Substitutions in a minibinder against a bacterial SET domain protein

The target was a bacterial SET domain-containing protein-lysine N-methyltransferase.

Target sequence: MSKTSPYALKDSGLFVPSSPQEFFKTEVRTVDQGYFGVFAIEQIPQGAIIGIDGGTVVSSVEDVPPEKRYAVLITEGLFLAPNDYEHLENFWYLNHSCTANVARIGGLVFVAKKMITIGEQLTIDYAPLIAGVPQWTMDCLCKAPSCRGRISGEDWRDPKIADHLWHEWLPFIQKRILANRS

Starting minibinder: MERFKKLFEALKKANPNVSDEDLEIFIKLVEGAYYGIFGEDLSEEEVEKIEKLEDKVDEILRKYLEKNK

Structure prediction before any mutation:
Amino acid sequence: MSKTSPYALKDSGLFVPSSPQEFFKTEVRTVDQGYFGVFAIEQIPQGAIIGIDGGTVVSSVEDVPPEKRYAVLITEGLFLAPNDYEHLENFWYLNHSCTANVARIGGLVFVAKKMITIGEQLTIDYAPLIAGVPQWTMDCLCKAPSCRGRISGEDWRDPKIADHLWHEWLPFIQKRILANRS
Amino acid sequence: MERFKKLFEALKKANPNVSDEDLEIFIKLVEGAYYGIFGEDLSEEEVEKIEKLEDKVDEILRKYLEKNK
Repeated sequence: MSKTSPYALKDSGLFVPSSPQEFFKTEVRTVDQGYFGVFAIEQIPQGAIIGIDGGTVVSSVEDVPPEKRYAVLITEGLFLAPNDYEHLENFWYLNHSCTANVARIGGLVFVAKKMITIGEQLTIDYAPLIAGVPQWTMDCLCKAPSCRGRISGEDWRDPKIADHLWHEWLPFIQKRILANRS
Repeated sequence: MERFKKLFEALKKANPNVSDEDLEIFIKLVEGAYYGIFGEDLSEEEVEKIEKLEDKVDEILRKYLEKNK
């Protein structure tokens, strides 16, 4: 019996929907410099559950063809990838901010960290989404005063970043952080 | 809470073969992270409870992935 196949794993049967479910309406719009972003088209209260992620479950980002840059962590050794890289669902367009207003918890659930008003961009800190992915990095353009400048799959090793995002790390990363401090 | 009831119902609809017990375990993990984000530092006891829930959730996820292969 095949243990895993990144292209045969669909609708994993446990908490991973085959496609995202949005509880609040959003819209993908162009942002500065030709990038896209996700924007609220209704008010989203602080603490609201914005939606549930979904897609294709894969066991390694290296098993995904050139589109693997869109894989996000579900738990140790399991990632979510888009069903169709040519037609991404809205949540795949979430941009990074070091002062993000959205968190993804439990590997699947998007929650509003603060009130998000109509027309405001939804942003998320990418570090928990790609924690432990080797060699993944990007330059951050969020322009926040507290901007870290660079986001990396190894950010959980930095004590300041680890503490800042403590409740957003997946549990297996929290264990690694604690083991590193003991 | 009403927000986690809605989450439960959405996950159950998307995953009809998952038991209510397994979904409730996942919801408890999400709830712990949720309340941590909104302003309560976790004690060592609470971290230990979350770690036990993490192990259970991981086991549940892998169980259902295996059944679907």

Every structure, gain, loss and neutral effect described here was computed rather than measured.

The first mutant carried F4I/V57I. In the binder, Phe4 of helix 1 lay against target Ile49, and Val57 of helix 3 grazed target Leu14. Predicted engagement was reduced relative to the parent sequence, meaning the best design so far, which only a better mutant replaced. Neither isoleucine held a steady contact, and the shorter side chain at position 4 probably could not reach Ile49.

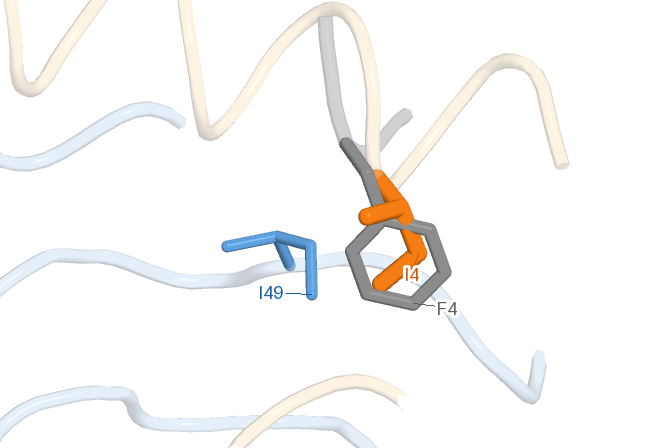
F4I near target Ile49, with the old side chain in gray, the new one in orange and target residues in blue. In every panel, a dashed line is a polar contact in that particular model; the description keeps to bonds found in a majority of the models.

R3Q/L61M changed Arg3, which rested on target Ile49, and Leu61, which touched target Phe15 and Thr75. Engagement was predicted to be enhanced, and this mutant became the parent sequence. Gln3 added hydrogen bonds to the backbone of target Gly47 and Ile49, while Met61 met target Leu14, Ile74 and Thr75. An amide suits exposed backbone and flexible methionine suits an uneven surface, so either may have helped.

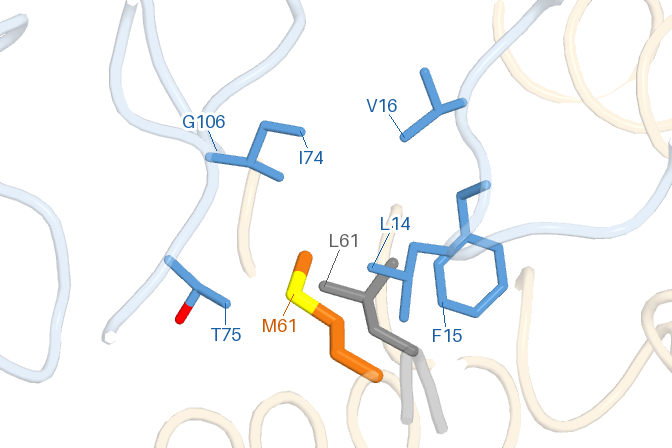
L61M among target Leu14, Phe15, Ile74 and Thr75.

F4Y/K6Y replaced the helix 1 residues lying on target Ile49 and Phe23, respectively. Computationally, the mutant bound less favorably than the parent sequence. Tyr4 kept the Ile49 contact, but Tyr6 only brushed Phe23. Lysine's flexible hydrocarbon stem may have fitted there better than a rigid ring.

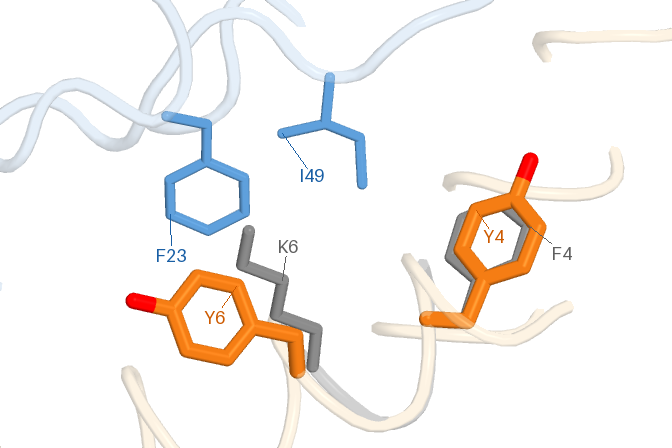
F4Y and K6Y with target Ile49 and Phe23.

In A33G/I50Y, Ala33 of helix 2 had touched target Ile105, while Ile50 of helix 3 had no steady partner. The predicted effect was an improvement, and both substitutions were carried forward. Gly33 nearly lost Ile105, but Tyr50 reached target Pro171, and binder Glu54 gained target Phe172. Aromatic rings stack well on proline, a plausible source of the gain.

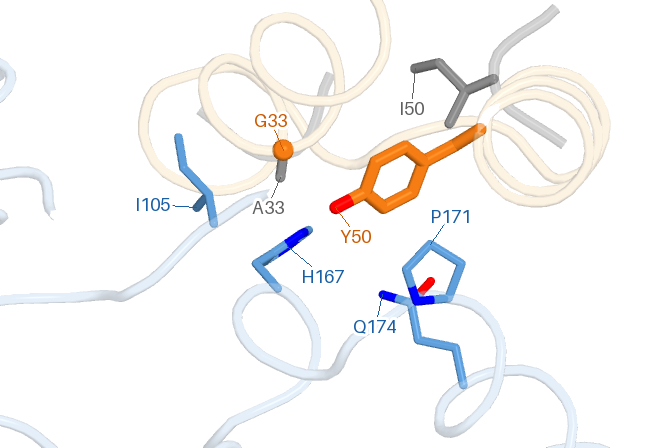
A33G and I50Y near target Ile105, His167, Pro171 and Gln174.

E51D/L65A shortened two helix 3 residues: Glu51, which skimmed target Pro171 and Lys175, and Leu65, which sat on target Val57 and Leu78. With these substitutions, modelled engagement was impaired. Asp51 formed a salt bridge with Lys175, but Ala65 left its hydrophobic partners, and binder Arg62 lost a hydrogen bond to target Glu76. The salt bridge apparently could not make up for these losses.

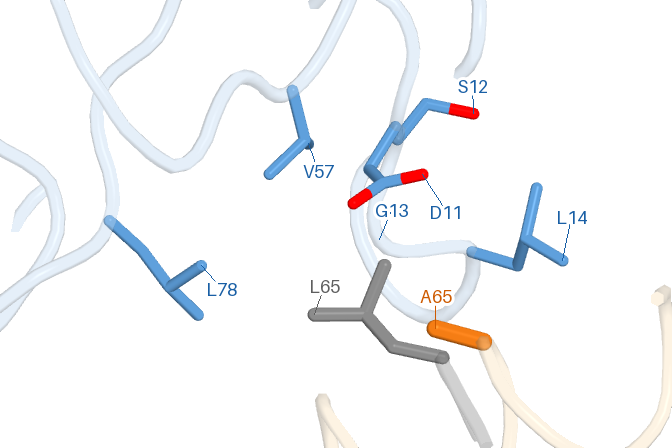
L65A near target Leu14, Val57 and Leu78.

F4L/V18E/E54D altered Phe4 on target Ile49, the loop residue Val18 on target Phe15, and Glu54, which touched target Pro171 and Phe172 and hydrogen-bonded to the latter's backbone. Computed binding compared unfavorably with the parent sequence. Glu18 gained a hydrogen bond to the backbone of target Leu14, but Leu4 scarcely reached Ile49 and Asp54 kept only Pro171. Aspartate was probably too short to reach Phe172.

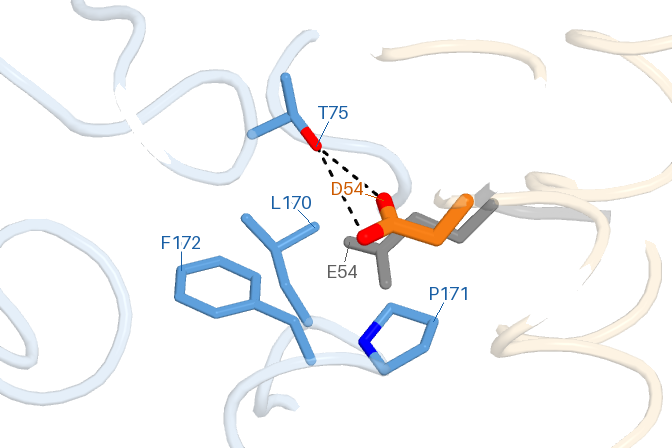
E54D beside target Thr75, Pro171 and Phe172.

I37T/L65I replaced Ile37, which lay on target His167 at the end of helix 2, and Leu65, on target Val57 and Leu78. Predicted engagement fell. The smaller, more polar Thr37 made only glancing contacts, and Ile65 traded target Val57 for Leu9. Binder Val30 and Tyr34 also lost target Ile105, suggesting a looser helix 2.

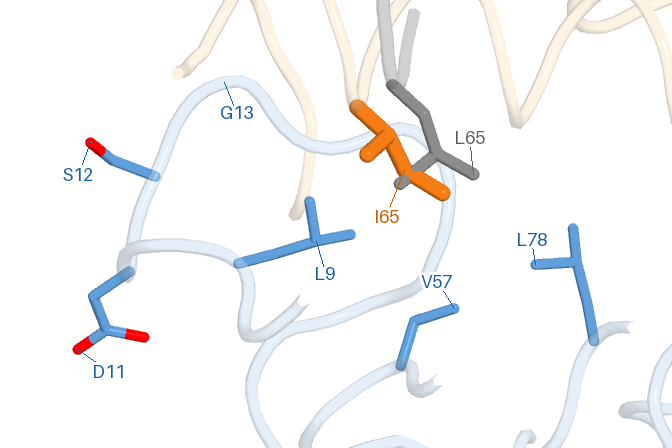
L65I near target Leu9, Val57 and Leu78.

V18L/Y34E changed Val18, on target Phe15, and Tyr34 of helix 2, which hydrogen-bonded to the backbone of target Gly47 and lay against Gly47, Ile105 and Val111. Engagement was predicted to be severely impaired. No reliable pose emerged, so new contacts could not be assigned. Putting a charge in place of a ring on a hydrophobic patch was one likely cause.

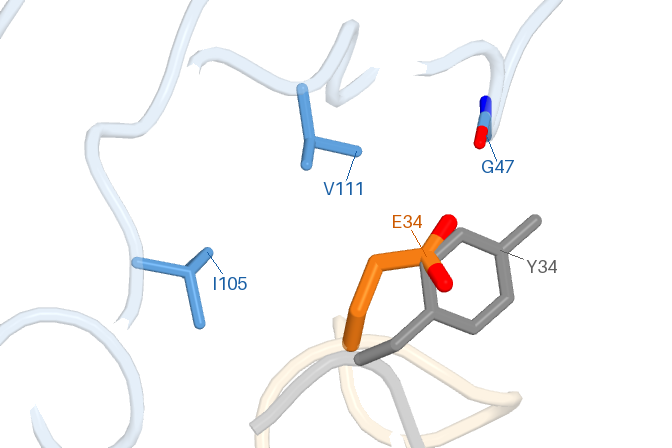
Y34E with target Gly47, Ile105 and Val111.

In V18Q/D22E/E51V, Val18 had touched target Phe15, Asp22 of helix 2 had brushed it, and Glu51 had skimmed target Pro171 and Lys175. Computationally, the mutant bound comparably to the parent sequence, which was retained. Gln18 hydrogen-bonded to the Phe15 backbone, Glu22 stayed marginal, and Val51 settled on Pro171 and Lys175. Binder Asn15 lost its own bond to that backbone, so gains and losses may have cancelled.

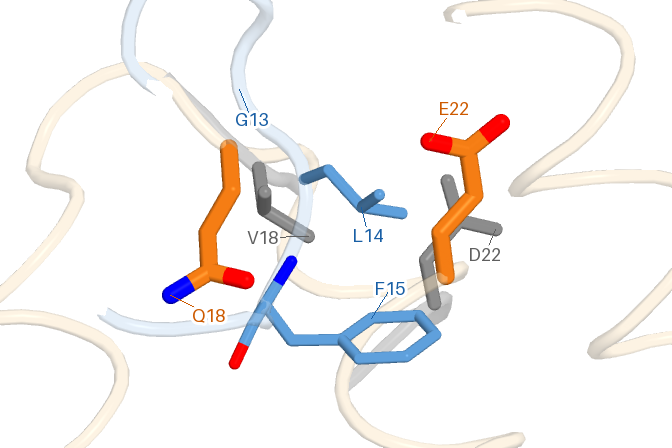
V18Q and D22E near target Gly13, Leu14 and Phe15.

L29W/Y34A/L65V replaced Leu29 on target Gly106, Tyr34 on target Gly47, Ile105 and Val111, and Leu65 on target Val57 and Leu78. The predicted effect was a large reduction in engagement. Trp29 reached target Pro171, which binder Tyr50 lost. Ala34 made no hydrogen bond and little contact, and Val65 kept only Leu78. Removing the tyrosine probably hurt, and tryptophan may have displaced Tyr50.

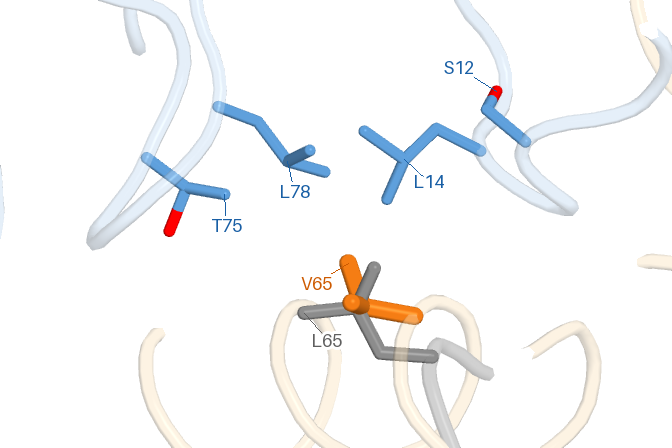
L65V near target Thr75 and Leu78, with the old binder laid onto the new pose.

D22N/Y34N put asparagine in place of both Asp22, at the edge of target Phe15, and Tyr34, on target Gly47, Ile105 and Val111. Modelled engagement was impaired. Asn22 remained marginal, while Asn34 kept the Gly47 hydrogen bond and Val111 but lost the other packing. This suggested that the tyrosine ring mattered as well as its hydrogen bond.

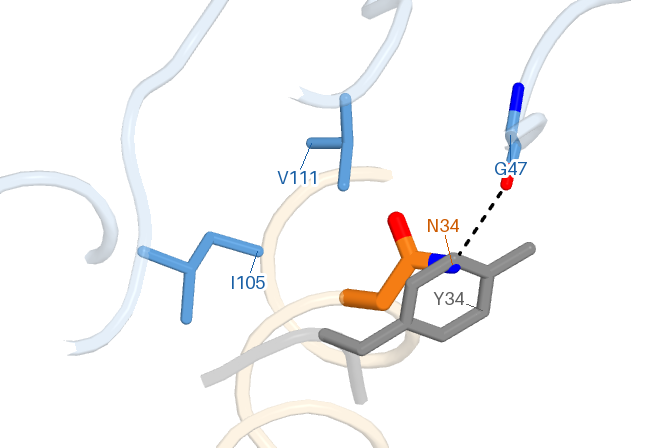
Y34N with target Gly47, Ile105 and Val111.

D22Y/V30L enlarged Asp22, beside target Phe15, and Val30, which sat on target Ile105 and Val109. Computed binding was far less favorable than for the parent sequence. The pose shifted, with Tyr22 on target Ser12 and Gly13, and both Leu30 and binder Phe26 off Val109. Extra bulk at either position may have pushed helix 2 out of place.

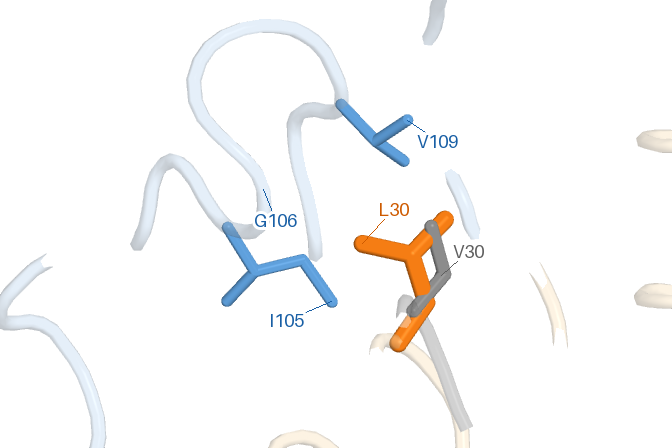
V30L against target Ile105, Gly106 and Val109.

V30Y/E54M changed Val30, on target Ile105 and Val109, and Glu54, on target Pro171 and Phe172. Predicted engagement dropped sharply. Tyr30 added target Ile49, but binder Phe4, Leu29 and Tyr34 each lost a contact, consistent with crowding at position 30. Met54 kept Pro171 but could not replace glutamate's hydrogen bond to the Phe172 backbone.

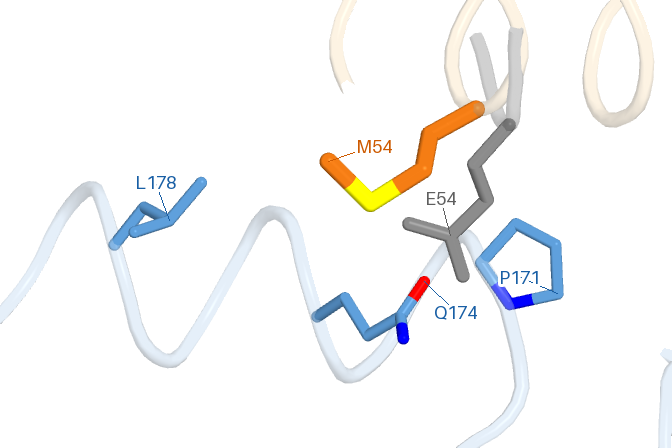
E54M near target Pro171, Gln174 and Leu178, with the old binder laid onto the new pose.

Q3H/L29V replaced Gln3, which hydrogen-bonded to the backbone of target Gly47 and Ile49, and Leu29, on target Gly106. The mutant was expected to engage less well. His3 touched Ile49 without either hydrogen bond, and Val29 had no steady contact. Histidine probably lacked the amide's geometry, and valine the leucine's reach.

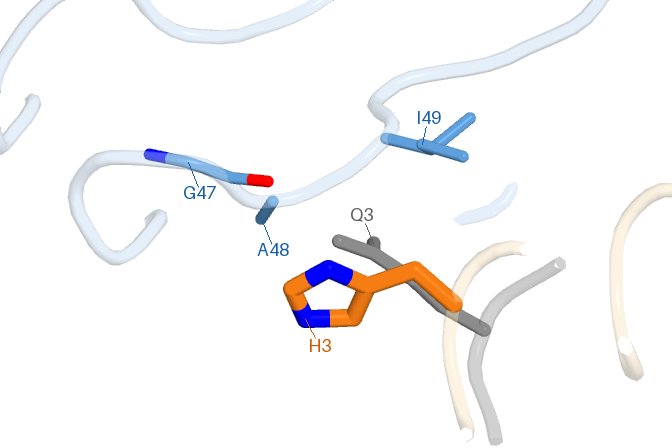
Q3H beside target Gly47, Ala48 and Ile49.

K49E/D58Q lay in helix 3, where Lys49 had no steady partner and Asp58 touched target Thr75. Computationally, the mutant bound more favorably, and it became the parent sequence. Glu49 stayed off the target. Gln58 kept Thr75 and hydrogen-bonded to the backbone of target Glu76 in place of binder Arg62, while binder Glu54 gained a bond to Thr75. A longer, neutral hydrogen-bond donor probably suited this acidic loop, though an indirect effect of Glu49 remained possible.

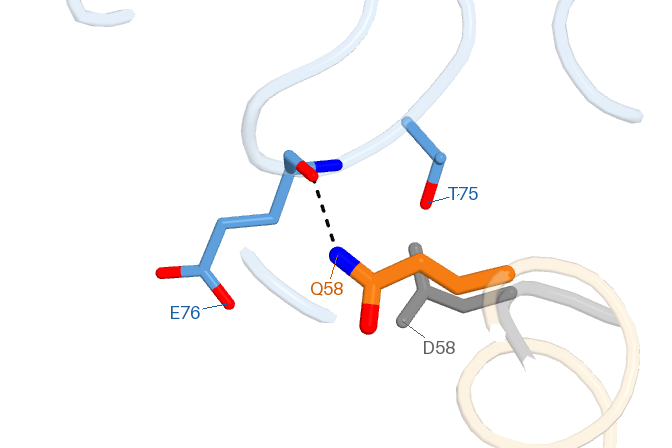
D58Q with target Thr75 and Glu76.

In D22Q/V47Q/I60Y, Asp22 had grazed target Phe15, Val47 of helix 3 had no steady contact, and Ile60 had rested on Phe15. Predicted engagement improved, and all three substitutions were kept. Gln22 and Tyr60 both lay against Phe15, and Gln47 hydrogen-bonded to target Gln174. Closer enclosure of the phenylalanine and the new polar contact could each have contributed.

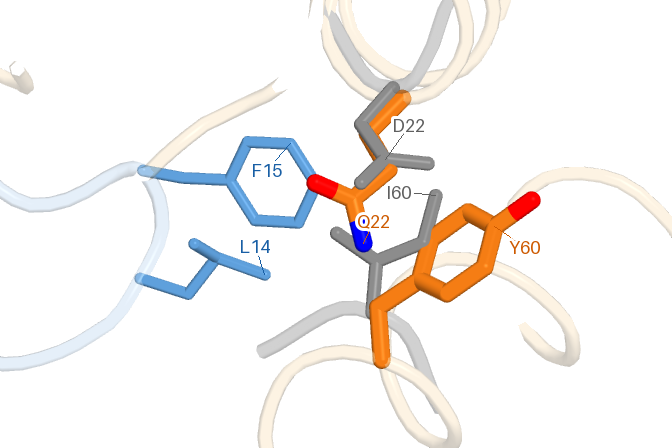
I60Y and D22Q around target Leu14 and Phe15.

A10T/Y64W changed Ala10, on target Phe23, and Tyr64, which hydrogen-bonded to target Asp11 and also touched Gly13 and Leu14. Engagement was predicted to be preserved, and the parent sequence stayed. Thr10 added target Gln21 and Ile52, while Trp64 exchanged the Asp11 bond for one to the backbone of target Ser12. Binder Asn15 lost a hydrogen bond, so the trade was apparently even.

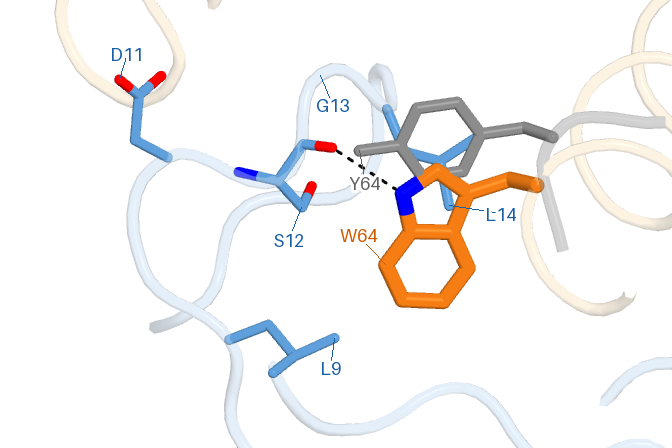
Y64W near target Leu9, Asp11, Ser12 and Leu14.

The best design carried R3Q/D22Q/A33G/V47Q/K49E/I50Y/D58Q/I60Y/L61M. It was predicted to bind far better than the starting minibinder, with a confidently modelled interface.

Final sequence: MEQFKKLFEALKKANPNVSDEQLEIFIKLVEGGYYGIFGEDLSEEEQEEYEKLEDKVQEYMRKYLEKNK

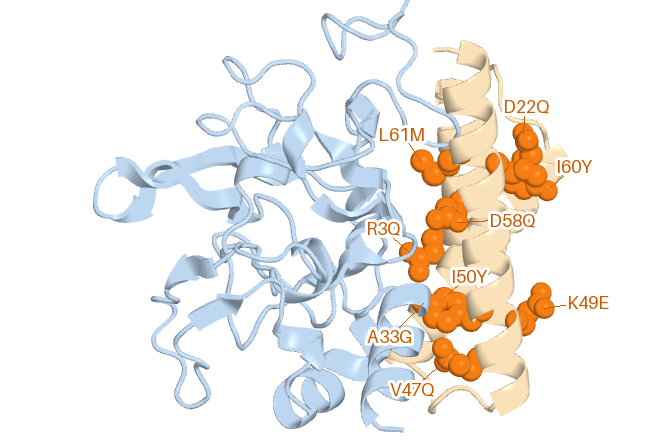
The final complex, with the target in pale blue, the binder in pale orange and side chains that differ from the start as orange spheres.

Because substitutions always came in groups, the preferences at single positions were inferences. The predictions favored hydrophobic cover for target Ile49, Ile105, Val109 and Val111, supplied by binder Phe4, Leu7, Phe26, a compact Val30, and Tyr34 with both its ring and its hydrogen bond. They favored surrounding target Phe15 with binder Gln22, Phe26, Tyr60 and Met61, and placing an aromatic ring at position 50 against target Pro171. Polar side chains did well where they were long enough to reach a partner: binder Gln3 to the target backbone at Gly47 and Ile49, Gln47 to target Gln174, Glu54 to target Thr75 and Phe172, and Gln58 to target Glu76.

The predictions argued most strongly against enlarging binder Val30 or replacing Tyr34. Mutants that replaced binder Phe4, Leu29, Glu54 or Leu65 also consistently fared worse, and an added salt bridge or hydrogen bond did not rescue mutants that gave up packing elsewhere.